A phenylalanine in a loop of the target, a LURP-one-related family protein from Bacillales, lay at the centre of the site addressed by a 69-residue minibinder. All structures and binding changes described here came from computational prediction, and none was measured at the bench.

Target sequence: MSNSPIYFTDNFFSVGLTTIYNENEEQIGSLDLKSILTSSVDILDKGGKLVIKGYFPFFSRRWRITDANDKEIGTLKQRFSFLSKKYEYETQGRAVYQVESEIFSKEYKIINEHGTLVADFKRISGFFASPAFRLTNQSDKLKNEELIAVVMGVSMITKRNNASSNSANSH

Starting binder: DLLYLNKEISKQLSGMSLQELEQMLEQMAAKKKEVDASDGEEAEDFDYGFFYNVLYLVTKIYYKKLRQQ

Predicted complex (target, then binder):
């Protein structure tokens, strides 16, 4: 099982296809942003086959992750936390994972129910002149495509929260 | 980030017809009514902040298009 990091864009303000890269800048898959309003993304493998979908149901706070046939794999939700960023990834019939970061950190940790680090991701800058995520998967139970959908969910929840805090900028 | 997301949503909405915007407003109103009638899990799941943000944008663009008609 490869522990090599993978890279994909954090810039989802336009619909369209972007590339998922390994550390050697080789394509290993694609992200297809289908809708900005629902933040709907398709995750494709190297051969262009749809593997995973991620999206918000209509005005829902929960980020839903399904397989290609719309069978639910899990949901991601933000947890309240005073001085950190916390999310819970609940999988269907499998474990629950915690996604955590310190309030000013660019790095997030994905932790299983036993407190074990199973993956981490970090926002980075300068990759192809755009913000990107670097994801490292250490789990044999979570697939890379599923984890990419989790990372996208964290990004999309954050972007929605920032857009909705418009009143702070008005005052 | 705030300006970029709202700018892109507005661009998408500006590309919609008056009929499409009316349908969206109806769907949004129906969802809000459903949430208001619920108690518990549906209300906790509903993204009030994002809903009102989008409602503001849709309404602004709808009346701008209607005025130009």

That residue, target Phe59, formed a hydrophobic surface with Phe58 and Leu37 that met the binder's second and fourth helices. The first helix lay against target Phe13, Ile36 and the helix carrying Arg160, while binder residues 45 to 47 ran alongside target residues 59 to 62.

The first round tested F50Y in the fourth helix, where Phe50 rested against target Leu37, Phe59 and Arg160. Predicted binding was essentially unchanged, and the starting design remained the baseline. Tyrosine kept the Phe59 and Arg160 contacts and hydrogen-bonded to the Leu37 backbone, a gain perhaps offset by the cost of burying a hydroxyl.

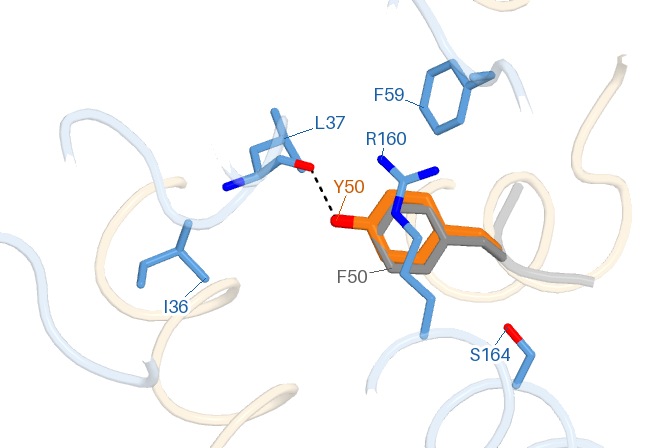
F50Y, with the old side chain in gray, the new one in orange, and target residues including Leu37, Phe59 and Arg160 in blue. Here and below, any dashes link polar atoms that lie close in one sampled model; only those that persist from model to model count as bonds in the text.

D47F replaced a loop aspartate that touched target Arg61 and formed a salt bridge with Arg160. It was predicted to impair binding and was dropped. The ring reached Ser60 and Asn161, but the salt bridge vanished, as did hydrogen bonds from binder Asp45 and Phe46. A bulky side chain may have disturbed this polar stretch.

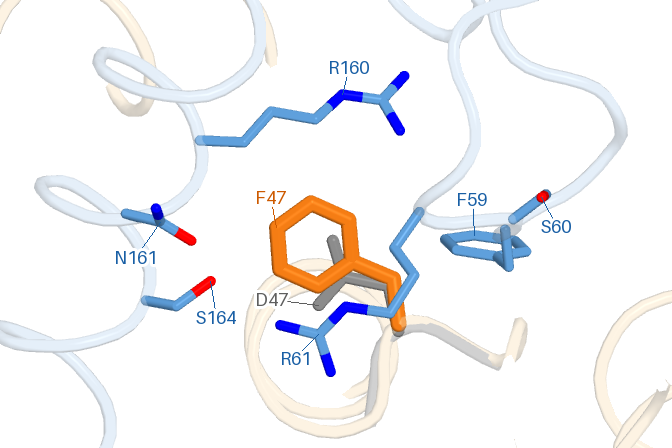
D47F beside target Phe59, Arg61 and Arg160.

Binder Phe51, in the fourth helix, leaned on target Phe59. F51V was expected to reduce affinity sharply and was discarded. The complex could no longer be modelled reliably. Valine, short and less suited to helices, may have left a gap beside Phe59 or unsettled the binder's fold.

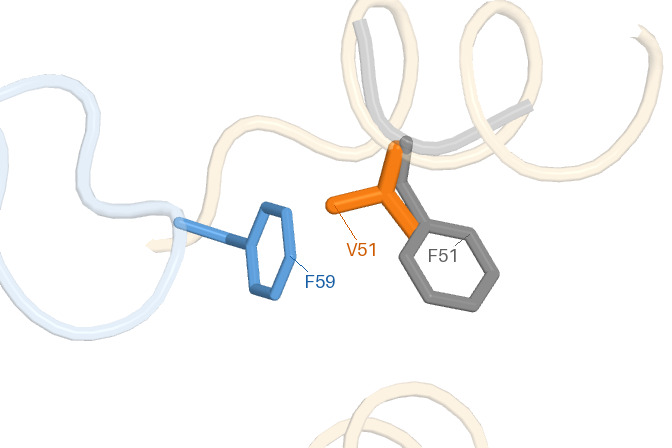
F51V and target Phe59.

The next round paired L2I, at a first-helix contact with target Asn162, with F50Q, at the ring lying against Leu37, Phe59 and Arg160. Together they were predicted to weaken binding greatly, and neither was kept. No dependable placement emerged. Since tyrosine had been tolerated at 50, losing the aromatic ring was a plausible cause, though L2I could not be excluded.

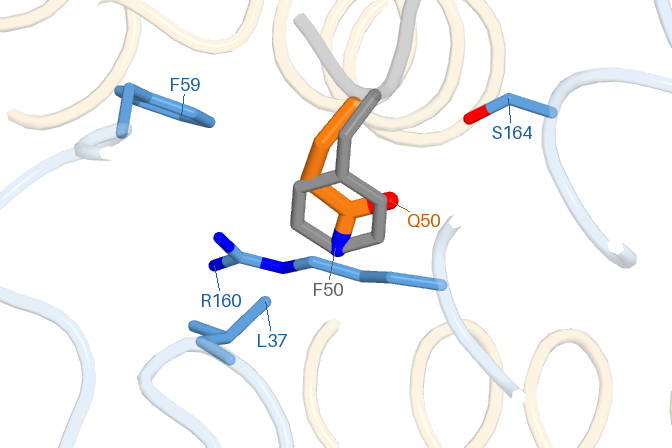
F50Q among target Leu37, Phe59, Arg160 and Ser164.

Q12E altered a first-helix glutamine that only grazed target Ile36 and Leu37. This replacement was predicted to improve binding and entered the baseline. Glu12 hydrogen-bonded to Ser35 and to the backbone of Ile36 and Leu37. A carboxylate accepts hydrogen bonds through both oxygens, which probably suited the backbone NH groups of this loop.

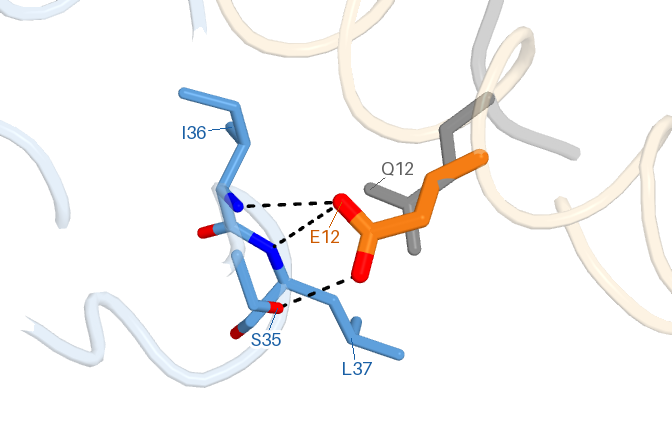
Q12E next to target Ser35, Ile36 and Leu37.

D1L, K31S and E44Q came together. Asp1 had brushed target Phe13, Lys31 had lain against Phe58, and Glu44 had made a backbone hydrogen bond to Arg61. A large loss of affinity was expected, so the baseline stood. Ser31 still met Phe58, but Leu1 found no lasting partner and Gln44 lost its bond. Binder Asp45 left Ser60, and Asp47 switched its salt bridge from Arg160 to Arg61. This rearrangement may have been costly, but could not be traced to one replacement.

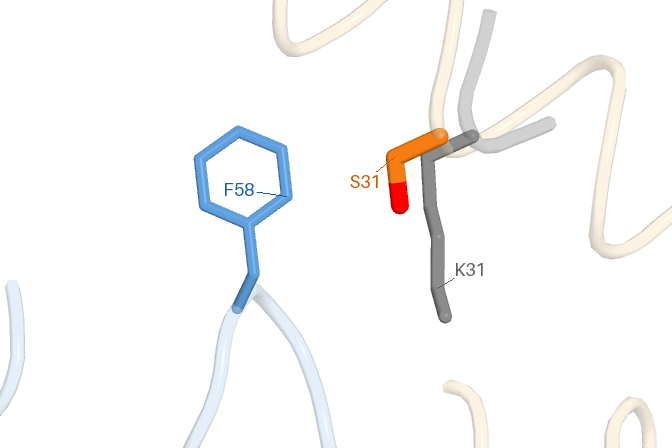
K31S and target Phe58.

Y4E and M24Y changed a first-helix contact with target Phe13 and a second-helix contact with Leu37. The pair was predicted to strengthen binding, and both were carried forward. Glu4 still touched Phe13, while Tyr24 spanned Leu37, Phe58 and Phe59. Fuller coverage of that hydrophobic surface was the likelier explanation, although neither replacement was tested alone.

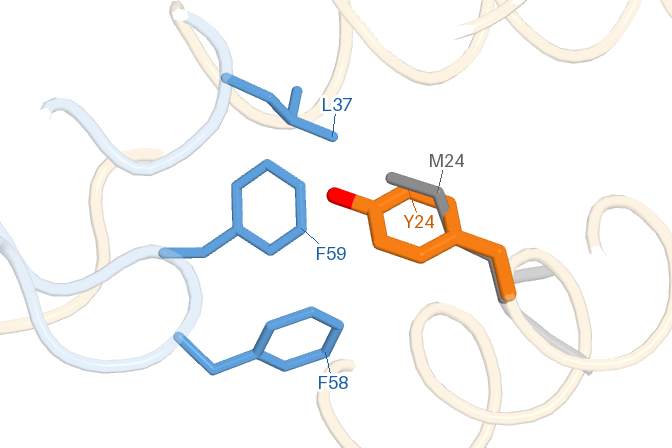
M24Y with target Leu37, Phe58 and Phe59.

E8L and D45A removed two acids. Glu8 had lain against target Phe13 and Ile36, and third-helix Asp45 had bonded to Ser60 and formed a salt bridge with Arg62. Expected affinity hardly moved, and the baseline was retained. Leu8 touched the same partners, while Ala45 lost both side-chain bonds but kept its backbone bond to Arg61. The main chain may have mattered more at 45, unless the two effects cancelled.

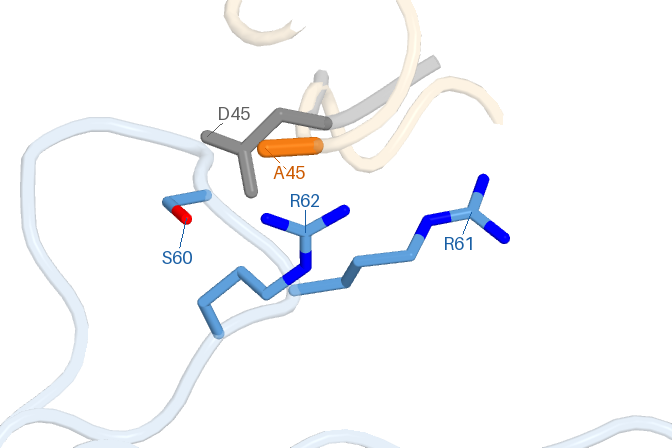
D45A alongside target Ser60, Arg61 and Arg62.

Y24A and D45E then addressed the ring covering target Leu37, Phe58 and Phe59 and the acid engaging Ser60 and Arg62. They were predicted to impair binding severely and were set aside. Ala24 had no stable contact with the target. Glu45 lost Ser60 but formed salt bridges with Arg62 and Lys77. Because position 45 had tolerated alanine, the missing ring at 24 seemed the more probable cause.

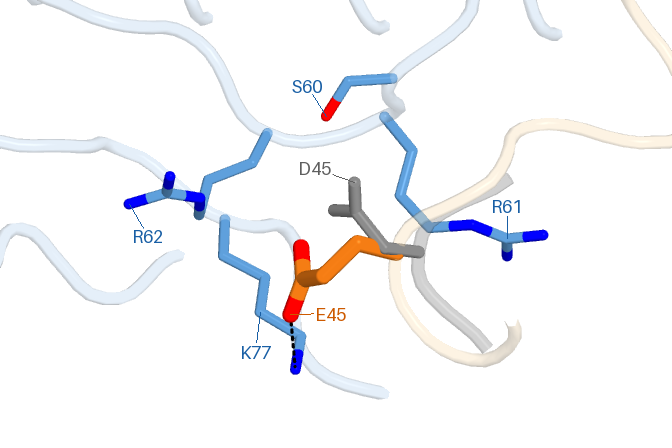
D45E with target Ser60, Arg61, Arg62 and Lys77.

Another round combined D1S, L5F and D47N. Asp1 had skimmed target Phe13, first-helix Leu5 had touched Lys159 and Ala163, and Asp47 had paired with Arg160. The set was expected to enhance affinity and became the baseline. Phe5 added contacts with Phe13, Ile36 and Arg160, plausibly filling the space between the target's loops and helix, though its share was not isolated. Ser1 remained marginal. Asn47 kept the backbone bond to Phe59 without the salt bridge, suggesting that bulk, more than lost charge, had counted against D47F.

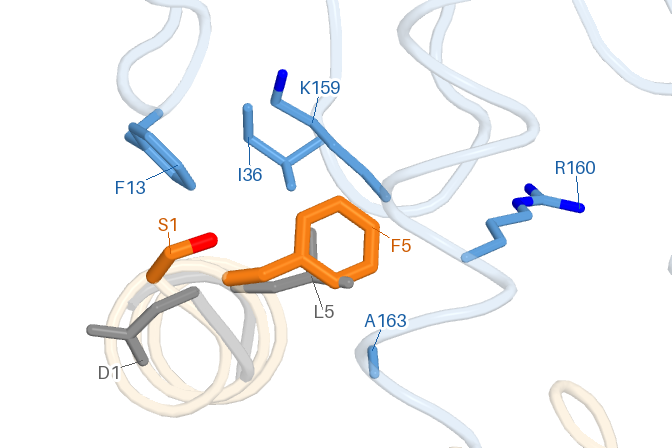
L5F and D1S near target Phe13, Ile36, Lys159, Arg160 and Ala163.

E8Q neutralised the glutamate lying against target Phe13 and Ile36. It made no appreciable difference to predicted binding and was not adopted. Gln8 retained only Ile36, and, as with leucine, the charge appeared dispensable.

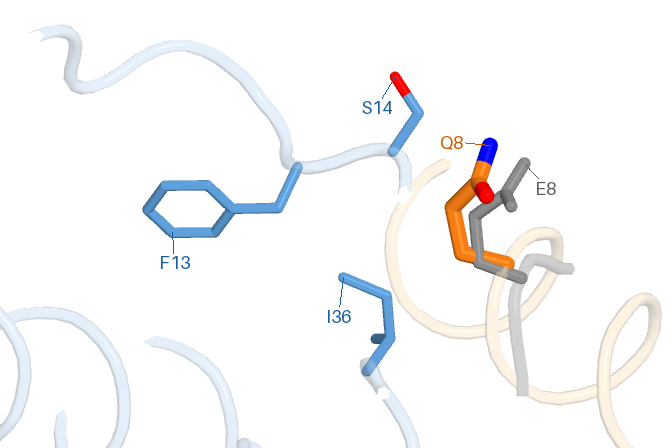
E8Q beside target Phe13 and Ile36.

In the fourth helix, Y48E replaced a tyrosine in glancing contact with target Arg61. Affinity was expected to stay about level, so Tyr48 remained. The glutamate was equally peripheral and formed no salt bridge, which probably explained the indifference.

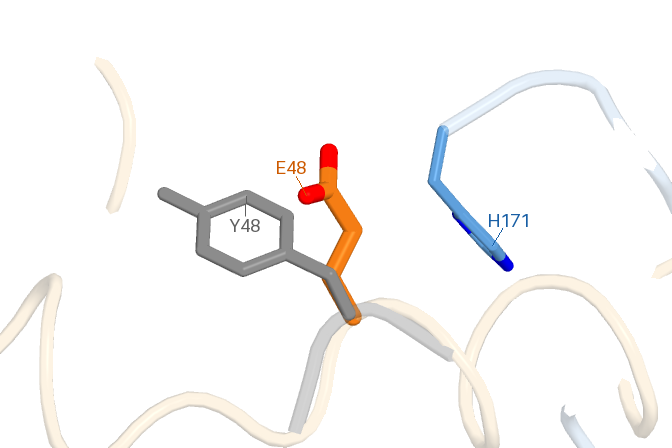
Y48E and target His171.

Asn53, on the same helix, touched target Ser167. With N53L, predicted binding held steady and the baseline was unchanged. Leucine met Ala163 instead, and binder Glu44 lost its backbone bond to Arg61, an exchange with no evident net benefit.

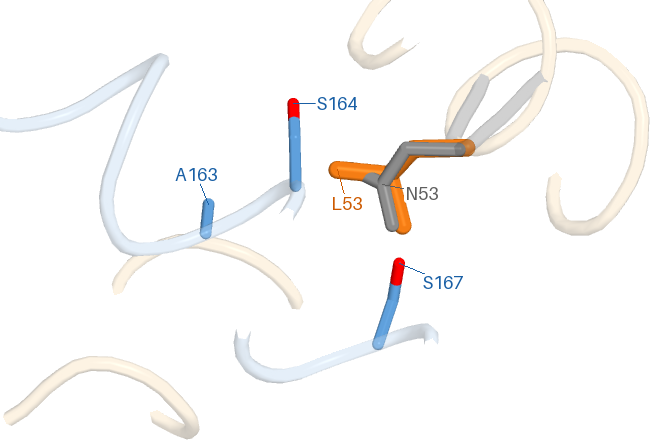
N53L near target Ala163, Ser164 and Ser167.

N6R lengthened a first-helix residue that just reached target Ala163. It was predicted neither to improve nor to impair binding, and was left out. Binder Asn53 gained a bond to the Ala163 backbone, but the arginine found no consistent partner, suggesting that position 6 lay outside the main interface.

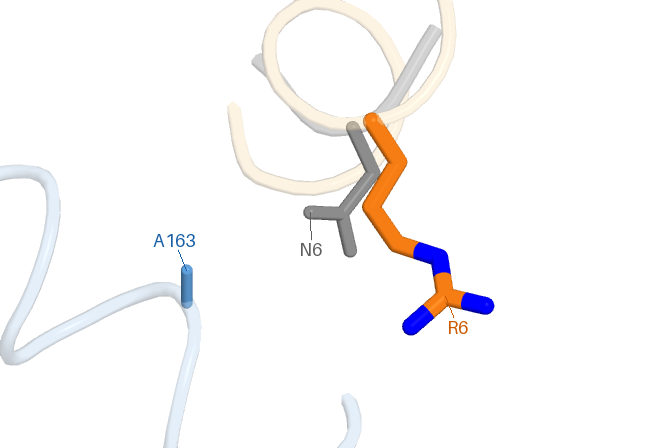
N6R and target Ala163.

E4Y, E8R and F46M were tried together. Both glutamates had touched target Phe13, Glu8 also met Ile36, and loop residue Phe46 had rested on Phe59. The combination was predicted to weaken binding and was rejected. Those contacts persisted, and Arg8 added a bond to the Phe13 backbone, while binder Glu12 lost its packing against Ile36. The contacts did not clearly explain the result, though added positive charge near target Lys159 and Arg160 may have contributed.

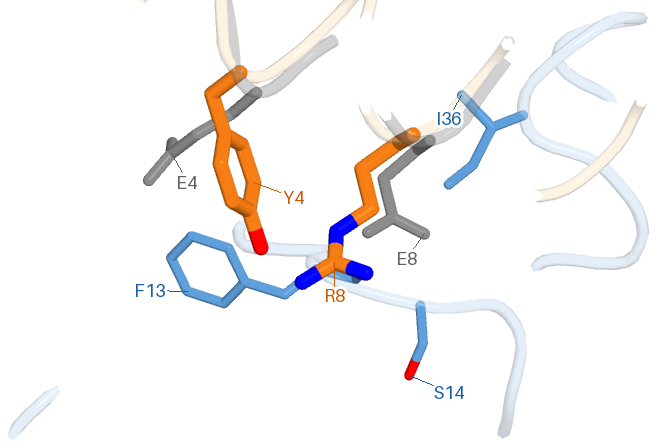
E8R and E4Y with target Phe13, Ser14 and Ile36.

F50Y returned alongside E26D. Phe50 now lay against target Phe59 and Arg160, while second-helix Glu26 had no regular partner. Expected affinity was much the same, and neither was retained. Asp26 stayed clear of the target and Tyr50 again bonded to the Leu37 backbone, so either ring seemed to serve.

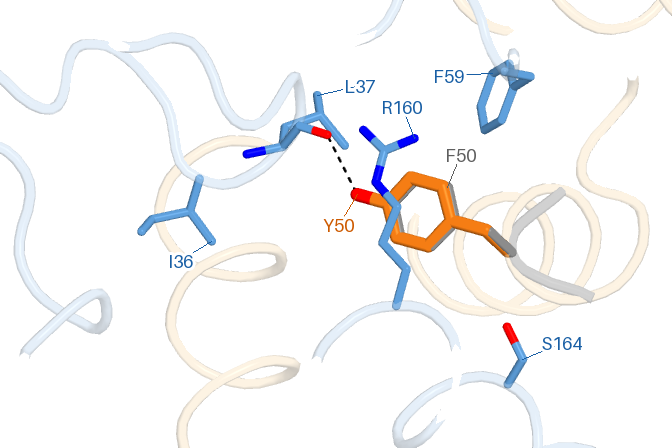
F50Y among target Ile36, Leu37, Phe59, Arg160 and Ser164.

The best design overall carried D1S, Y4E, L5F, Q12E, M24Y and D47N. It was predicted to bind far better than the starting design, with a confidently modelled interface.

Final binder: SLLEFNKEISKELSGMSLQELEQYLEQMAAKKKEVDASDGEEAEDFNYGFFYNVLYLVTKIYYKKLRQQ

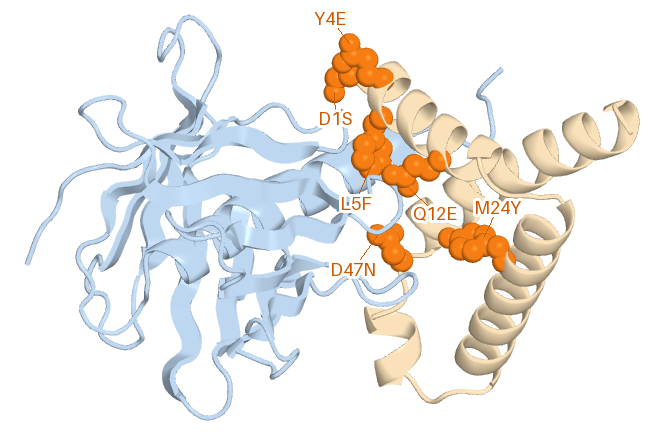
The final complex, with the target in pale blue, the binder in pale orange, and side chains that differ from the start as orange spheres.

The predictions favored aromatic coverage of target Leu37, Phe58 and Phe59, supplied by binder Tyr24, Phe51 and either phenylalanine or tyrosine at 50, with support from Met28, Phe46 and Val54. They also favored phenylalanine at 5, between target Phe13, Ile36 and the Arg160 helix, and glutamate at 12 to bond with the backbone of Ile36 and Leu37. Of these preferences, those at 5 and 24 rested on combined replacements. Along target residues 59 to 62, the better designs preserved backbone hydrogen bonds from binder residues 44 to 47 and a small polar side chain at 47, while individual salt bridges appeared optional. Positions 6, 26, 48 and 53 tolerated the replacements tried, and position 8 accepted leucine or glutamine. The changes to avoid, by these predictions, were giving up the rings at 24, 50 or 51 and placing a bulky hydrophobic residue at 47.